Designing an antibody against a fascin domain-containing protein

The target is a fascin domain-containing protein from Adineta ricciae, possibly a single domain of it: MRVLPIQICIGDLDKERLEKAKRLKDNYDNVGLKQVQYDLVKNAGHDSSSMRNIVSAFFRSVLSDVHQTANDRIASGPSETAYRVIALRSNANGKFVCAENAGRDSLIANRDSVAGWETFDMITLEGGNVALKSHANGRYVCAENGGNGTLIASRKKINTWETFRKVDRGNGKVAFIAVNGKYVCAGNFGNSELTADRDNAGNWETFDVVEK

The starting antibody Fv, numbered sequentially along each chain, is: VH: QVQLQQSDAELVKPGASVKISCKASGYTLTSYTIHWVKQKPEQGLEWIGYISRFNGNTKYNEKFKGKATLTADKSSSTAYMQLNSLTSEDSAVYFCKMNRIFYWGQGTTLTVSS VL: DIVMTQSQKFMSTSLGNRVSVTCKASQNIDDVLAWFQQKPGQSPKTLIYSADDRDSGVPDRFTGSGSGTDFTLTINNVQSEDLAEYFCQQEYTETPTFGGGTKLEIK

Every structure and binding outcome here comes from computation, not measurement.

What happens in the first trial, with light N28T and D30H?

Result: Predicted affinity falls sharply, and no reliable pose emerges. Light Asn28 has no stable contact to lose, but light Asp30 forms a salt bridge with target Lys157 and a hydrogen bond with target Asn159. Losing its charge may matter, though the cause is uncertain without a pose.

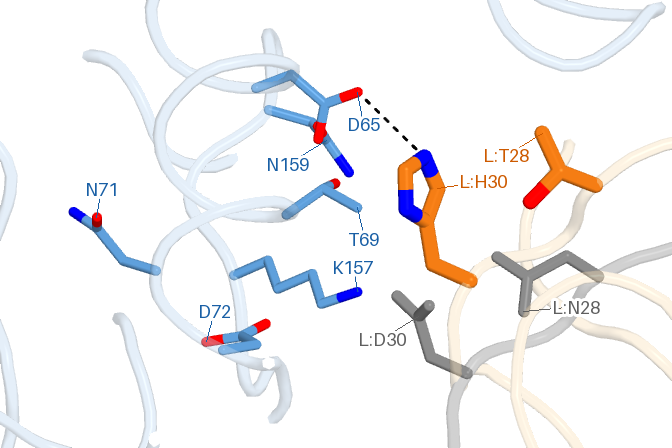
Light D30H and N28T with target Lys157 and Asn159, showing old side chains in gray, new ones in orange and target residues in blue. The close-ups each come from a single predicted structure, whose polar contacts are dashed; only those that persist from model to model count as bonds in the text.

How do heavy S31H and light V32W fare?

Result: The variant is predicted to bind far more weakly, again with no dependable pose. Originally, the backbone of heavy Ser31 hydrogen-bonds to target Glu193, and light Val32 rests against target Arg155. Both replacements are bulkier and may crowd the interface.

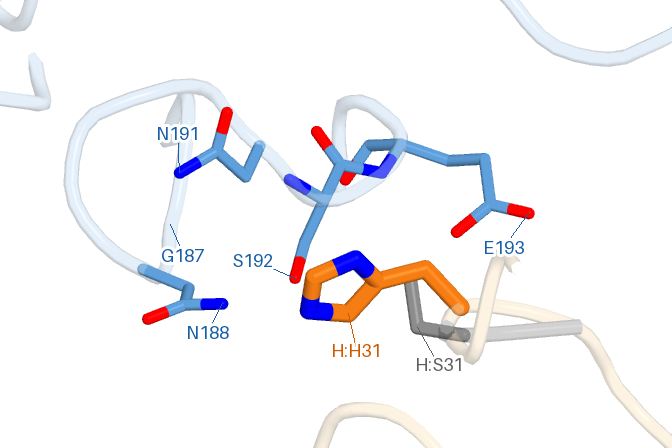
Heavy S31H, overlaid on the earlier pose, with target Ser192 and Glu193.

What about heavy Y32R and Y50K?

Result: They are expected to hurt, and the pose is uncertain. Heavy Tyr32 only grazes target Glu193, whereas heavy Tyr50 lies against target Asn145 and Asn148 and hydrogen-bonds to the latter. A flexible lysine may be a poor substitute for that ring.

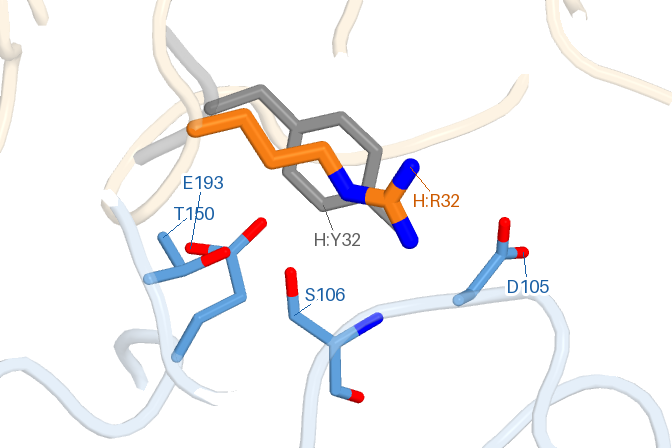
Heavy Y32R, overlaid on the earlier pose, with target Asp105, Thr150 and Glu193.

What follows from heavy T30R and light T93S?

Result: Predicted affinity rises, making this the best design so far. Heavy Thr30's hydrogen bond to target Ser192 gives way to an arginine that merely brushes Ser192 and Glu193. Light residue 93 skims target Trp161 before and after. Positive charge near Glu193 could be favorable, but the contacts do not explain the gain.

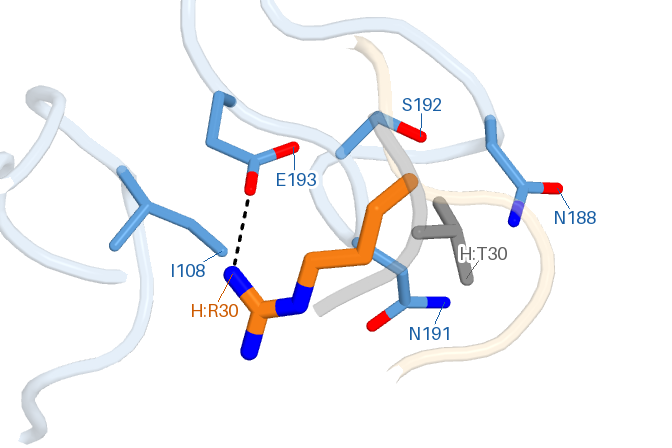
Heavy T30R with target Ser192 and Glu193.

With those mutations in place, what do heavy S52A and light Y92F do?

Result: They are expected to help, and both are kept. Each removes a hydroxyl. Heavy Ala52 still sits against target Asn148 but lacks serine's hydrogen bond to its backbone. Light Phe92, like the tyrosine, lightly touches target Arg155, Asn159 and Trp161. Heavy His35 also loses its hydrogen bond to target Asn145, so the contacts offer no clear reason for the improvement.

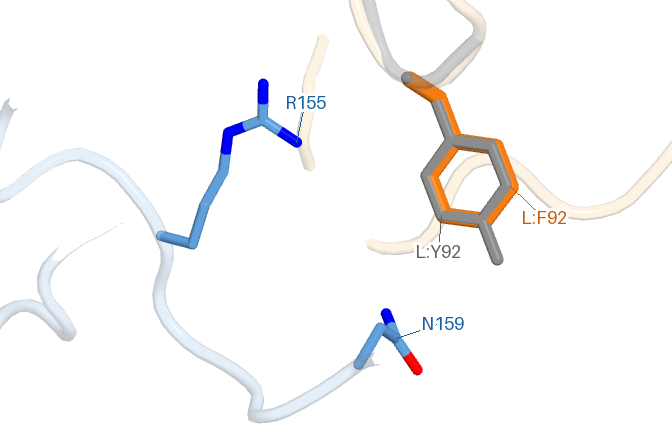
Light Y92F with target Arg155 and Asn159, the old binder overlaid on the new pose.

How does the design respond to heavy F102L and light D53P?

Result: Predicted affinity falls. Heavy Leu102 scarcely reaches target Arg104, which phenylalanine lies against, and light Pro53 gives up aspartate's salt bridge to target Arg139. Light Asp31 and Tyr49 pick up Arg139 and Arg104, respectively, but light Ser50 and Asp52 lose their polar links to target Lys156. Proline may distort this light-chain loop, CDR-L2.

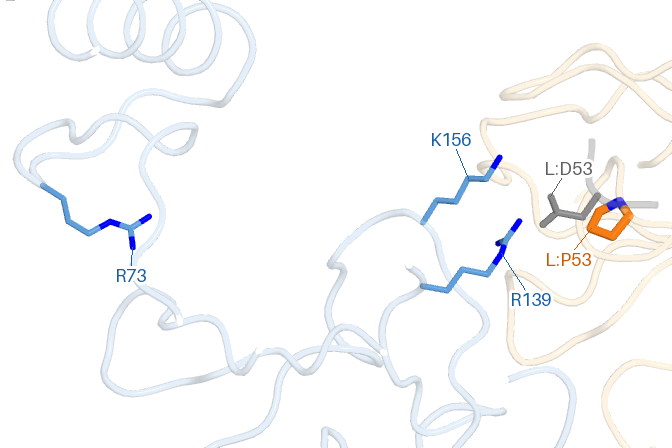
Light D53P with target Arg139 and Lys156.

What does a trial of heavy N99D and light F92R bring?

Result: It is inferior by the score to the best design so far. Heavy residue 99, previously just grazing target Ser106 and Thr150, gains a hydrogen bond to target Asn145. Light Arg92 loses phenylalanine's faint contact with target Arg155. Repulsion from Arg155, or placing aspartate near target Glu144, might outweigh the new bond.

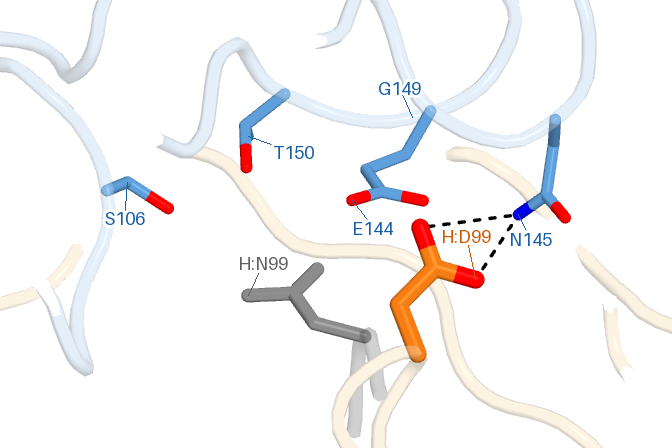
Heavy N99D with target Ser106, Glu144, Asn145 and Thr150.

What is the effect of heavy R30E and F102I?

Result: The design is predicted to bind more weakly. Heavy Glu30 hydrogen-bonds to target Ser192 but puts negative charge near target Glu193, which the arginine brushes. Heavy Ile102 loses the contact with target Arg104. As with leucine, this suggests that an aromatic face suits arginine's flat, charged end better.

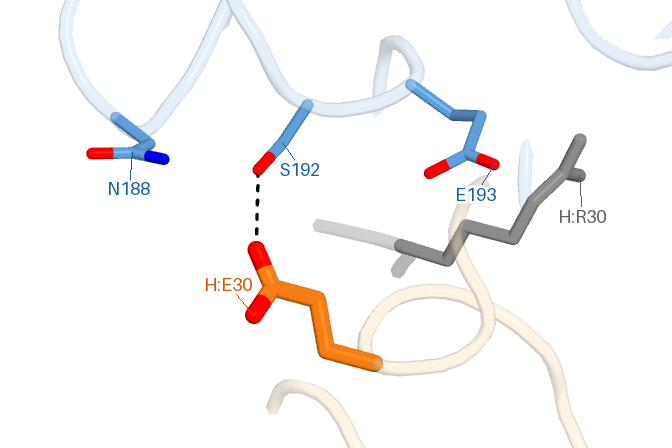
Heavy R30E with target Ser192 and Glu193.

How does heavy Y32R do when paired with light S93G?

Result: This pair is expected to hurt. Where tyrosine only skims target Thr150, heavy Arg32 presses against it and forms a salt bridge with target Asp105. Light residue 93 still grazes target Trp161. However, heavy Tyr103 loses its hydrogen bond to Asp105, and heavy Thr33 and Asn55 lose theirs to target Asn148, with Thr33 switching to Asn145. The new bridge may cost more than it supplies.

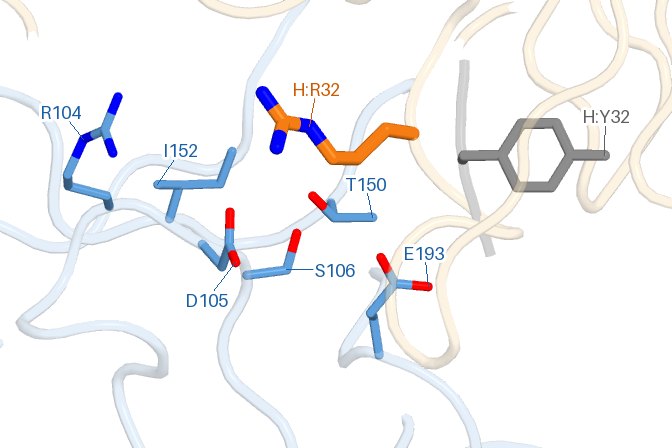
Heavy Y32R with target Asp105 and Thr150.

What comes of heavy L29F and light V32D?

Result: The variant is predicted to bind more tightly and becomes the best design so far. Heavy Leu29 by now only brushes target Glu193, while phenylalanine settles against both Glu193 and Asp105. Light Asp32 keeps valine's contact with target Arg155 and adds a salt bridge. Better packing and complementary charge could each contribute.

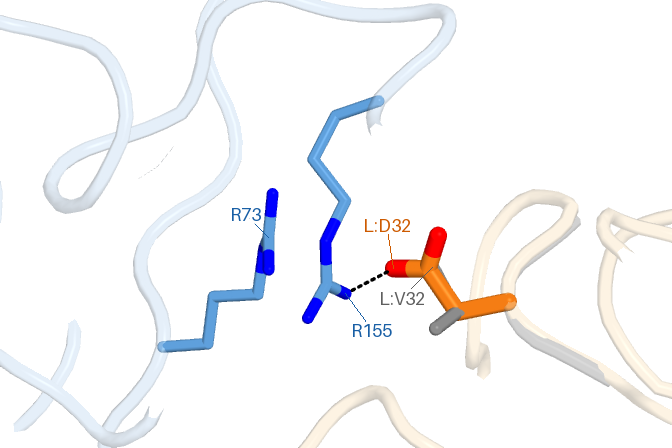
Light V32D with target Arg155, the old binder overlaid on the new pose.

From there, what do heavy H35L and Y50F do?

Result: Predicted affinity drops. Heavy His35 hydrogen-bonds to target Asn145 in the best design so far, and leucine cannot. Heavy Phe50 stays against target Asn148 but loses tyrosine's hydrogen bond to it and the contact with Asn145. Heavy Arg100 gains a salt bridge with target Glu144, yet also approaches the like-charged Arg155. The target's asparagines seem to need polar partners here.

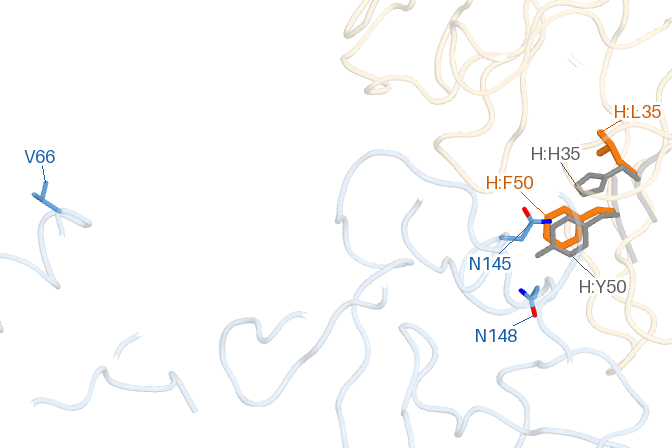
Heavy Y50F and H35L with target Asn145 and Asn148.

Where do light D30G and E94D lead?

Result: Predicted affinity is about the same, and neither mutation is kept. Light Gly30 loses aspartate's links to target Lys157 and Asn159, but light Asp31 takes over the salt bridge to Lys157. Light Asp94 retains glutamate's contacts with target Asn145 and Trp161 and adds a hydrogen bond to Asn145. These gains may offset the losses, so light Asp30 appears dispensable in this setting.

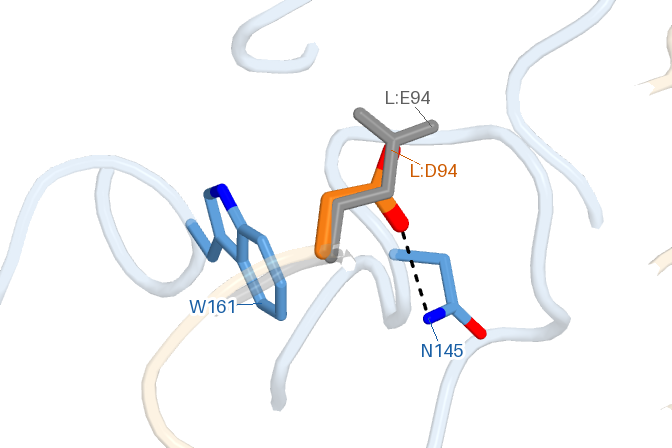
Light E94D with target Asn145 and Trp161, the old binder overlaid on the new pose.

What happens with heavy F29G and F102Y?

Result: The variant is inferior by the score. Heavy Tyr102 preserves the packing against target Arg104, but heavy Gly29 loses target Asp105 and barely reaches Glu193. Heavy Tyr27 and Ser31 gain contacts with Glu193, while heavy Ala52, Asn55 and Asn57 lose contacts with target Asn148. Removing the ring at position 29 is a plausible cause, though it is not tested alone.

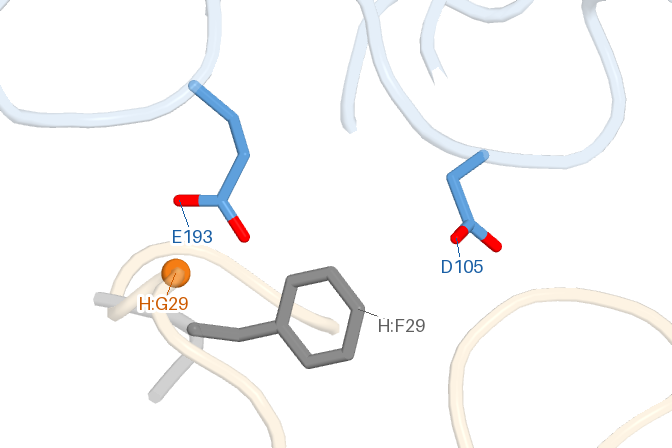
Heavy F29G with target Asp105 and Glu193.

What if light D32V and F92Y restore the starting residues at those positions?

Result: Predicted affinity falls steeply. Light Val32 still rests against target Arg155 but cannot form the salt bridge, and light Tyr92 loses phenylalanine's slight contact with that arginine. Heavy Arg30 also stops packing against target Ser192. The lost bridge is a likely contributor, although the two mutations cannot be separated.

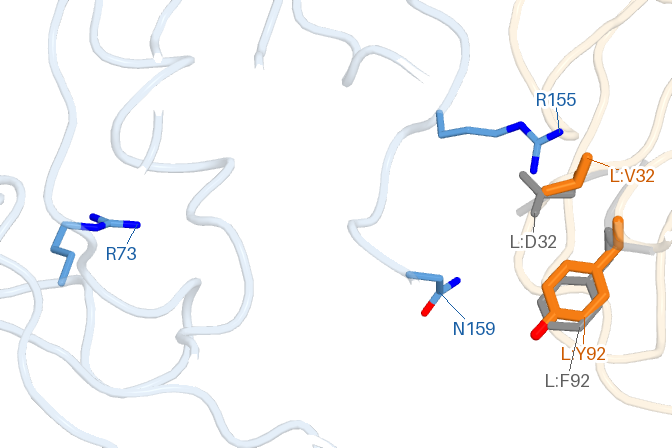
Light F92Y and D32V with target Arg155 and Asn159.

The best design overall carries heavy L29F, T30R and S52A with light V32D, Y92F and T93S. It has a confidently modelled interface and is predicted to bind far more tightly than the starting antibody.

Its sequence is: VH: QVQLQQSDAELVKPGASVKISCKASGYTFRSYTIHWVKQKPEQGLEWIGYIARFNGNTKYNEKFKGKATLTADKSSSTAYMQLNSLTSEDSAVYFCKMNRIFYWGQGTTLTVSS VL: DIVMTQSQKFMSTSLGNRVSVTCKASQNIDDDLAWFQQKPGQSPKTLIYSADDRDSGVPDRFTGSGSGTDFTLTINNVQSEDLAEYFCQQEFSETPTFGGGTKLEIK

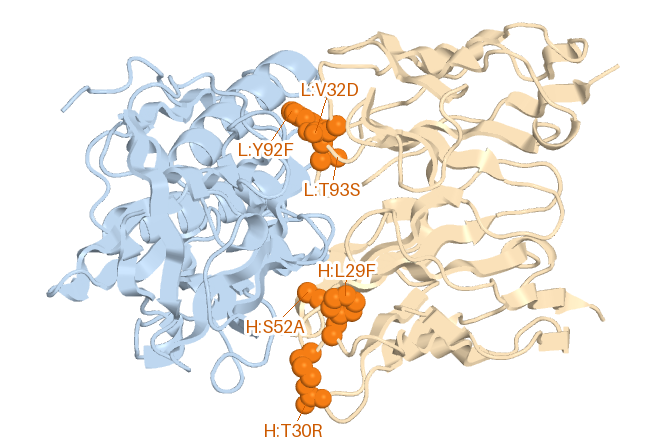
The final complex, with the target in pale blue, the binder in pale orange and side chains that differ from the start as orange spheres.

Against this target, the predictions favor acidic light-chain residues facing a basic patch: Asp32 at target Arg155, Asp52 and Asp53 around Lys156 and Arg139, Asp55 at Arg104, and an aspartate at position 30 or 31 for Lys157. On the heavy chain, they favor hydrogen-bonding side chains such as His35 and Tyr50 at target Asn145 and Asn148, and aromatic rings at position 29, against Asp105 and Glu193, and position 102, against Arg104. The best design also keeps heavy Arg30 beside target Ser192 and Glu193, and a neutral ring at light 92.

Since the mutations come in pairs, these preferences remain inferences. The predictions argue against bulk at heavy 31 and light 32 together, proline at light 53, aliphatic replacements at heavy 102, and arginine at heavy 32 or light 92. They also caution against gaining a new bond at the expense of those already around it.